Student: The target is a bacterial anti-sigma factor antagonist. What is the binding site like?

Tutor: It is a mostly helical surface, with hydrophobic side chains in the middle and serines and charged residues around them. All structures and binding effects here are computed, and none is measured.

Student: The target sequence is MELNTNLENDVLIIEIIGHLDTVTAPVYEKKMLELMADNQLFAADCSQLDYVSSSGLRVLLMTLKTITNKGGKFILYGLQEPVLEVFKICRFDNLFSIVADKEAALQQIND

The starting design, a 66-residue minibinder, is NEEEEEEEWEERLFRELYPYILQAYAYFFRDDEELSAEEVAIIERIFDYILEKIQEYRRRRRAANQ

Structure prediction before any mutation:
């Protein structure tokens, strides 16, 4: 798993590449905690996120909870169909802000 | 048709998983409470079950399309 970051104005773009699973979830958690210290607005590029395990689902939900509790925003974009199907069945589309692409994510943050 | 069959399978799957989804949500809708290691394990077991059922559905769908 790779996790790349790019700051666009006040929004931290986080590119999640590969698998978010039991092995990689701790790496994701540690990095996100570091980023949350200095950022409140996040847009996650999920277009190369190929797989999410139970550990992956949990850390994504905890990311959402932690950011929201601090008054920030956490928006997901580009979810691939297999992952999006899991999100829809779990009704995560009612919890997460899920949009099609980066432009939509940046627009929604300004709302 | 294929689109209607897919929606029917997803709705059946949601109804089967609904009690487990609600159980997981109960942990996340609690105000200001951090999750204990035990609660994390419970949530991940719930998600494991959900993911297993989704994979079972996908296998059946692939078999039906052959």
């Amino acid at each position: 798993m790779e996790l790349n970051t790019n700051l666009e104005n006040d929004v931290l773009i986080i590119e999640i590449i590969g698998h978010l699973d039991t092995v990689t979830a701790p790496v994701y958690e540690k990095k996100m905690l570091e980023l949350m210290a200095d950022n409140q607005l996040f847009a996650a590029d999920c277009s190369q996120l190929d797989y999410v395990s139970s550990s992956g689902l949990r850390v994504l939900l905890m990311t959402l909870k932690t950011i929201t509790n601090k008054g920030g925003k956490f928006i997901l974009y580009g979810l691939q169909e297999p992952v999006l199907e899991v999100f829809k069945i779990c009704r995560f589309d009612n919890l997460f802000s899920i949009v099609a692409d980066k432009e939509a994510a940046l627009q929604q943050i300004n709302d | 048709n294929e689109e209607e069959e897919e929606e029917e399978w997803e709705e059946r799957l949601f109804r089967e998983l609904y009690p487990y989804i609600l159980q997981a949500y109960a942990y996340f809708f609690r105000d200001d409470e951090e999750l204990s290691a035990e609660e994390v394990a419970i949530i991940e077991r719930i998600f494991d079950y959900i993911l297993e059922k989704i994979q079972e559905y996908r296998r059946r769908r692939r078999a039906a399309n052959q």

How do they meet?

Tutor: Two binder helices, joined by a loop, lie across the site. The binder's Tyr25, Phe28, Phe47 and Leu51 cover a patch that includes the target's Leu57, Leu61, Met62 and Phe92. We compare each mutant with the parent, meaning the best design so far.

Student: The first mutant changes the binder's glutamate 11 to tyrosine. Glu11, in the first helix, has no lasting contact with the target. What happens?

Tutor: It is predicted to bind much more weakly, and the model cannot place it reliably. Since Glu11 has no steady partner to lose, the contacts don't explain this.

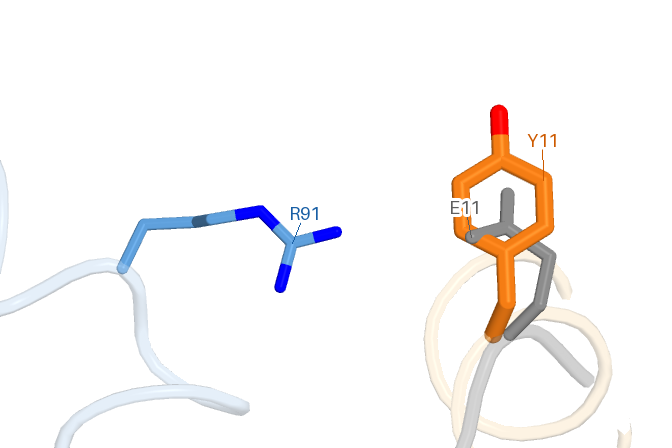
Glutamate 11 to tyrosine, overlaid on the parent's pose near target Arg91, with the old side chain gray, the new one orange and target residues blue. Dashes in these pictures mark polar contacts in a single prediction; the text goes by what most predictions agree on, which may be fewer bonds.

Student: What about tyrosine 27 to arginine with arginine 61 to glycine? Tyr27, in the first helix, grazes target Lys65, and the binder's Arg61, in the second, forms a salt bridge with target Glu85.

Tutor: The pair scores far below the parent, with no trustworthy binding arrangement. Glycine gives up the salt bridge and tends to loosen helices, while the new arginine might repel Lys65. Either could be responsible.

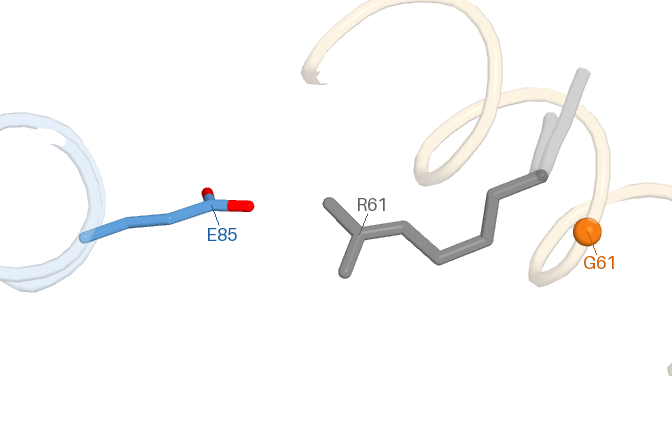
Arginine 61 to glycine, with target Glu85.

Student: Next come leucine 17 to isoleucine and tyrosine 25 to isoleucine, both in the first helix. Leu17 brushes target Ile89. Tyr25 rests against target Phe92 and Leu95 and hydrogen-bonds to the backbone of Cys90 and Arg91.

Tutor: Together they are predicted to weaken binding greatly, leaving the complex uncertain. Isoleucine branches close to the backbone and may lack the reach needed at 25, but the two changes cannot be separated.

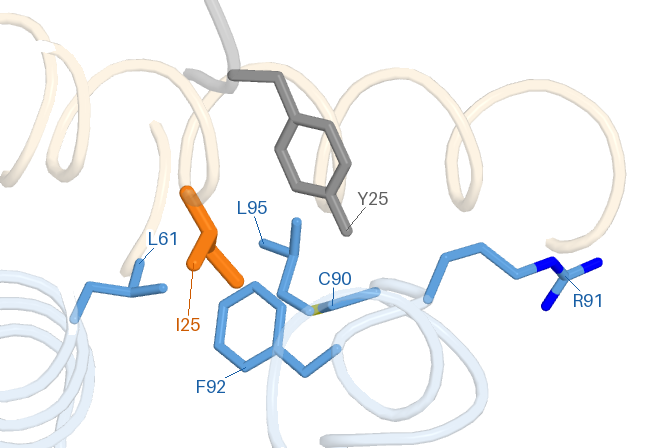
Tyrosine 25 to isoleucine, overlaid on the parent's pose with target Leu61, Cys90, Arg91, Phe92 and Leu95.

Student: The binder's Phe28 lies against target Leu61 and Met62. How does phenylalanine 28 to histidine fare?

Tutor: Far below the parent is where it scores, and no dependable docking emerges. A smaller, more polar ring is probably a poor partner for those greasy side chains.

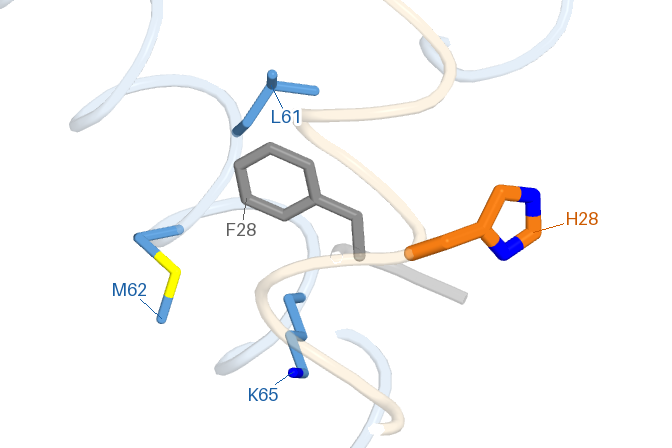
Phenylalanine 28 to histidine, overlaid on the parent's pose with target Leu61, Met62 and Lys65.

Student: And phenylalanine 28 to tyrosine, at that same contact with Leu61 and Met62?

Tutor: This mutant is also predicted to bind much more weakly, with its placement unresolved. Tyrosine adds only a hydroxyl, so both results suggest that this spot dislikes polar atoms on the ring.

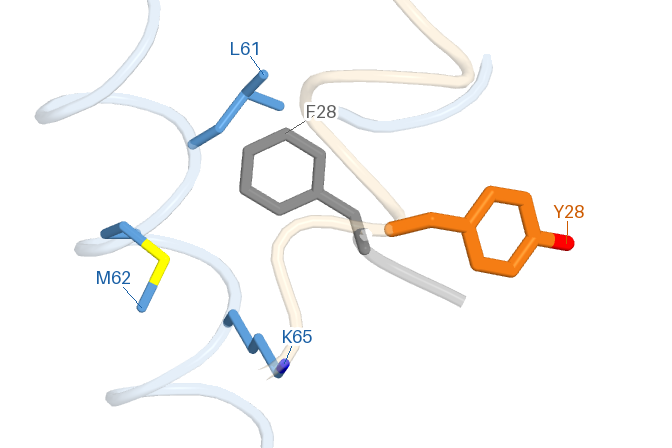
Phenylalanine 28 to tyrosine, overlaid on the parent's pose with target Leu61, Met62 and Lys65.

Student: Suppose phenylalanine 28 to tyrosine comes with arginine 58 to leucine. The binder's Arg58, in the second helix, touches target Pro82, hydrogen-bonds to its backbone and pairs with Glu85.

Tutor: The combination scores far below the parent, again without a credible complex. Tyr28 alone does that much, so we learn little about the leucine.

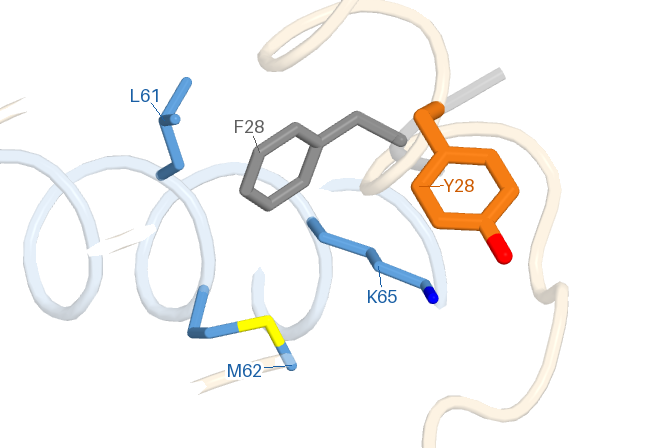
Phenylalanine 28 to tyrosine in the double mutant, with target Leu61, Met62 and Lys65.

Student: Now arginine 58 to leucine is paired with phenylalanine 14 to tyrosine. Phe14, in the first helix, leans on target Arg91.

Tutor: Predicted binding is about unchanged, and the parent stays. Tyr14 only skims target Ile89, and Leu58 hardly reaches Glu85. The polar bonds of the binder's Arg58 therefore seem dispensable, at least in this combination.

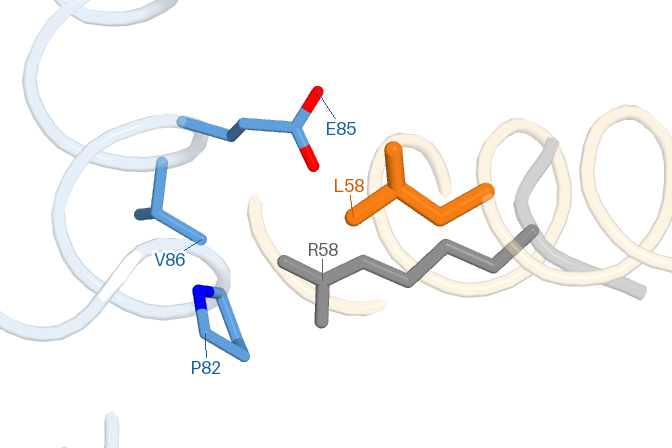
Arginine 58 to leucine, with target Pro82, Glu85 and Val86.

Student: The binder's Glu10, in the first helix, sits near target Glu85, which has the same charge. What does glutamate 10 to arginine do?

Tutor: It is predicted to strengthen binding, and this mutant becomes the parent. Arg10 forms a salt bridge with Glu85 and lies along target Ile89, while the binder's Glu11 gains a salt bridge with target Arg91. Trading repulsion for attraction probably helps, even though Arg10 is near target Lys88 and the binder's Glu6 now approaches Glu85.

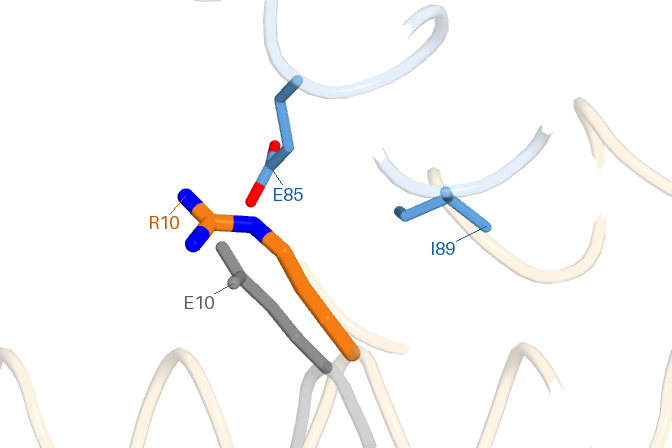
Glutamate 10 to arginine, with target Glu85 and Ile89.

Student: What of phenylalanine 29 to asparagine with aspartate 31 to serine? Phe29, ending the first helix, touches target Leu95, and Asp31, in the loop, has no regular partner.

Tutor: This mutant scores above the parent, so both changes carry forward. Neither new residue holds a steady contact, so the interface offers no clear explanation. Asparagine and serine often suit helix ends and turns, and either might help shape the loop.

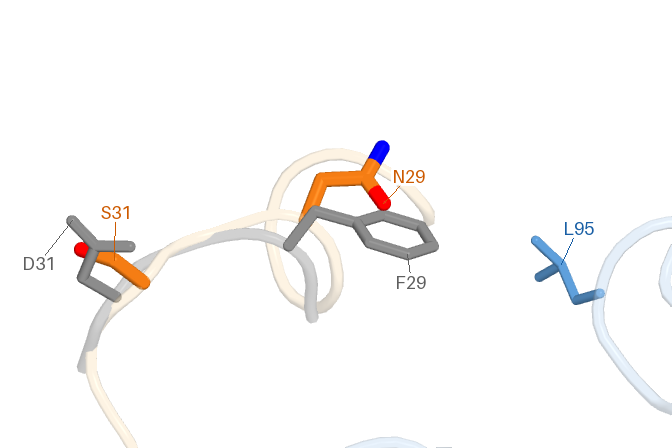
Phenylalanine 29 to asparagine and aspartate 31 to serine, with target Leu95.

Student: Now phenylalanine 14 to tyrosine appears alone, where Phe14 meets target Arg91.

Tutor: The mutant is predicted to bind more weakly. Tyr14 still meets Arg91, but the binder's Arg10 loses its hold on target Glu85 and Ile89. The hydroxyl may disturb that neighbor, one helical turn away.

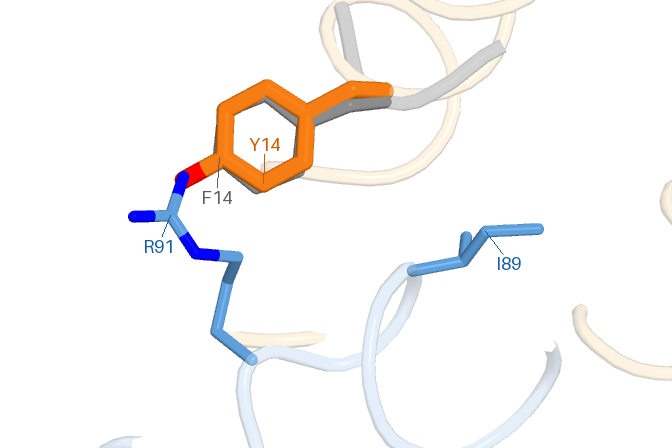
Phenylalanine 14 to tyrosine, with target Ile89 and Arg91.

Student: What if phenylalanine 14 to tyrosine is joined by isoleucine 43 to methionine? Ile43, in the second helix, rests on the target's Arg58.

Tutor: That scores below the parent. Tyr14 stays against Arg91, and Met43 reaches the target's Arg58, Leu61 and Met62. However, the binder's Phe28 shifts from target Arg58 and Met62 toward Leu64 and Lys65, and its Phe47 leaves Leu61. Methionine may crowd those rings, though Tyr14 alone could account for the drop.

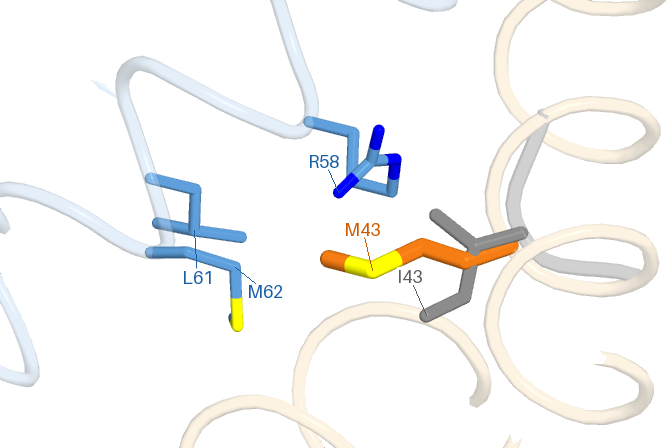
Isoleucine 43 to methionine, with target Arg58, Leu61 and Met62.

Student: In the binder's loop, the backbone of Arg30 hydrogen-bonds to target Lys65. How about arginine 30 to glutamine?

Tutor: The change is predicted to weaken binding. Gln30 has no persistent contact, and Lys65 bonds to the backbone of the binder's Phe28 and Ser31 instead. Even where the backbone makes the bond, the side chain may influence how the loop sits.

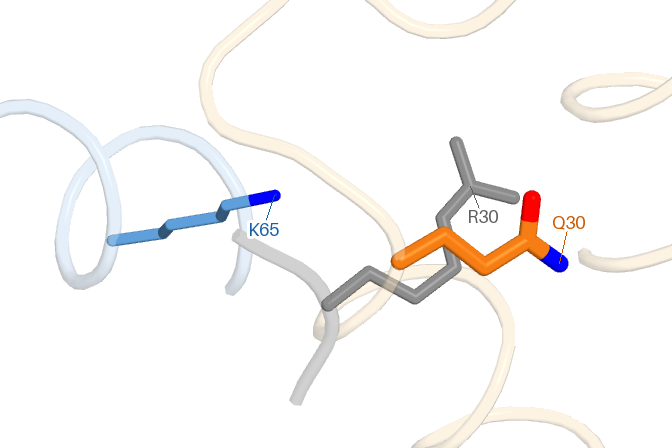
Arginine 30 to glutamine, with target Lys65.

Student: Next is phenylalanine 14 to tyrosine with phenylalanine 47 to leucine. Phe47, in the second helix, nestles among the target's Ser54, Leu57, Arg58, Leu61 and Phe92.

Tutor: Weaker binding is predicted. Tyr14 remains beside Arg91, while Leu47 keeps the target's Ser54, Leu57 and Arg58 but misses Leu61 and Phe92. Leucine may underfill the hydrophobic center, although its effect is entangled with that of Tyr14.

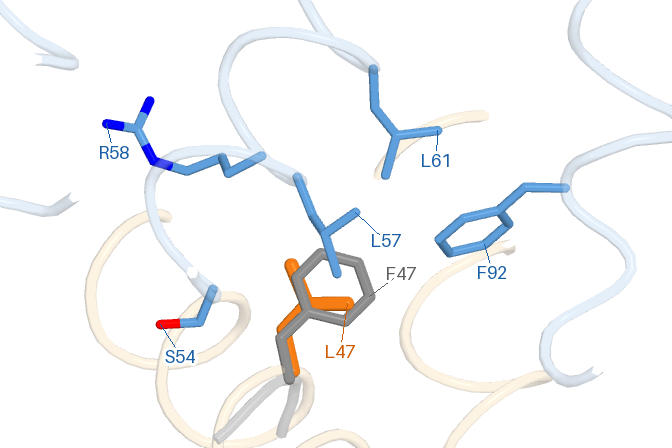
Phenylalanine 47 to leucine, with target Ser54, Leu57, Arg58, Leu61 and Phe92.

Student: And phenylalanine 14 to tyrosine with tyrosine 25 to methionine? Tyr25 is the residue that touches target Phe92 and Leu95 and bonds to the backbone of Cys90 and Arg91.

Tutor: This mutant is predicted to bind more tightly, and it becomes the parent with both changes. Tyr14 keeps Arg91. Met25 gives up the hydrogen bonds but adds target Leu61 to Phe92 and Leu95, while the binder's Phe47 slips off target Arg58. Since Tyr14 alone scores below the same parent, the gain points to methionine, whose flexible, unbranched chain probably fits this hydrophobic patch better.

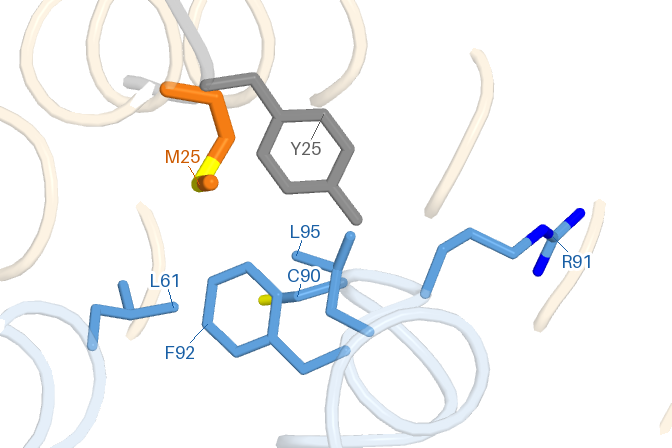
Tyrosine 25 to methionine, with target Leu61, Cys90, Arg91, Phe92 and Leu95.

Student: The binder's Asp48, in the second helix, hydrogen-bonds to target Ser54. What comes of aspartate 48 to alanine?

Tutor: It scores level with the parent and is not kept. Ala48 makes only glancing contact with Ser54, but the backbone of the binder's Glu44 now bonds to that serine, and its Phe47 regains target Arg58. These may make up for the lost bond.

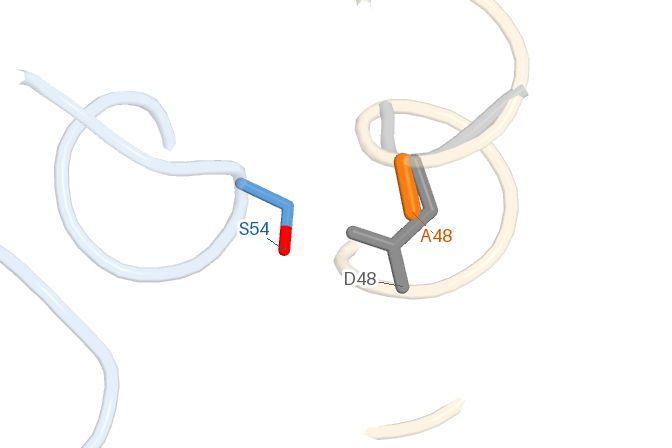
Aspartate 48 to alanine, with target Ser54.

Student: What about glutamate 33 to glycine? Glu33, in the loop, lightly touches target Met62, Lys65 and Asn69.

Tutor: The prediction is that it binds more weakly. Gly33 just brushes Met62. Lys65 trades the backbone of the binder's Arg30 and Asp32 for that of Phe28 and Ser31, and Met25 loses target Leu95. Glycine may loosen the loop, and it also removes a negative charge near the lysine.

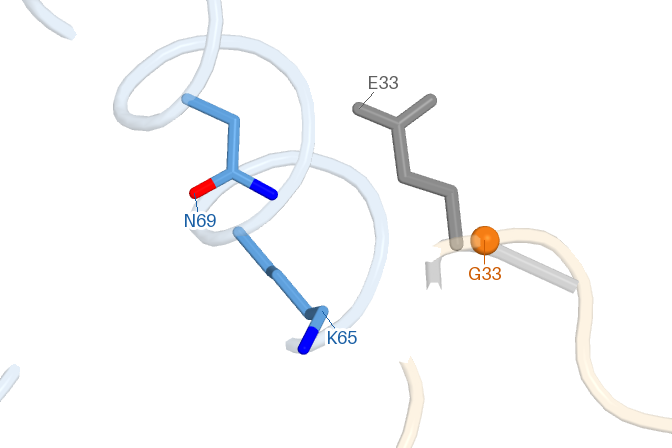
Glutamate 33 to glycine, with target Lys65 and Asn69.

Student: Suppose glutamate 33 to glycine comes with tyrosine 20 to glutamate. Tyr20, in the first helix, has no consistent target contact.

Tutor: This mutant scores far below the parent. Glu20 finds no partner either, and Gly33 grazes Lys65 and Asn69. The binder's Ile21 loses target Cys90, Met25 loses Leu61, and Phe28 moves toward Leu64 and Lys65. The drop exceeds that from glycine alone, suggesting that Tyr20 helps position the first helix.

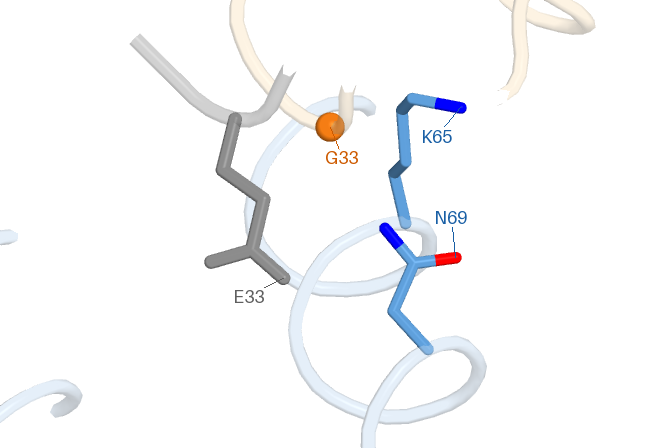
Glutamate 33 to glycine in the double mutant, with target Lys65 and Asn69.

Student: Which design comes out best overall?

Tutor: The one carrying Arg10, Tyr14, Met25, Asn29 and Ser31. It is predicted to bind much more tightly than the starting design, with a confidently modelled interface. Its sequence is NEEEEEEEWRERLYRELYPYILQAMAYFNRSDEELSAEEVAIIERIFDYILEKIQEYRRRRRAANQ

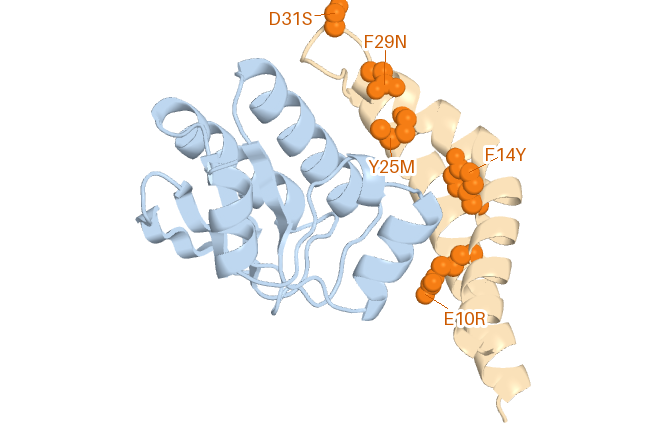
The final complex, with the target pale blue, the binder pale orange and side chains that differ from the start as orange spheres.

Student: So what does this target want from a binder?

Tutor: The predictions favor nonpolar side chains over the target's Leu57, Leu61, Met62, Phe92 and Leu95. On the binder, that means methionine at 25, phenylalanine at 28 and probably phenylalanine at 47. Its Ile21, Leu51 and Ile54 extend the cover to target Cys90, Val86 and Ile89, though no mutant tests them.

At the rim, the predictions favor arginine over glutamate at binder position 10, near target Glu85, although in the final model it retains only its contact with Ile89. The binder's Glu11, Glu44 and Arg61 pair with the target's Arg91, Arg58 and Glu85, respectively. The loop offers backbone hydrogen bonds to target Lys65 and does best with Asn29 and Ser31 together, keeping Arg30 and Glu33. The binder's Asp48 and Arg58 look more negotiable.

The predictions argue against polar rings at binder position 28, tyrosine at 11, glutamine at 30, and glycine at 33, especially alongside glutamate at 20. Tyrosine at 14 is part of the final design, but the predictions do not favor it on its own.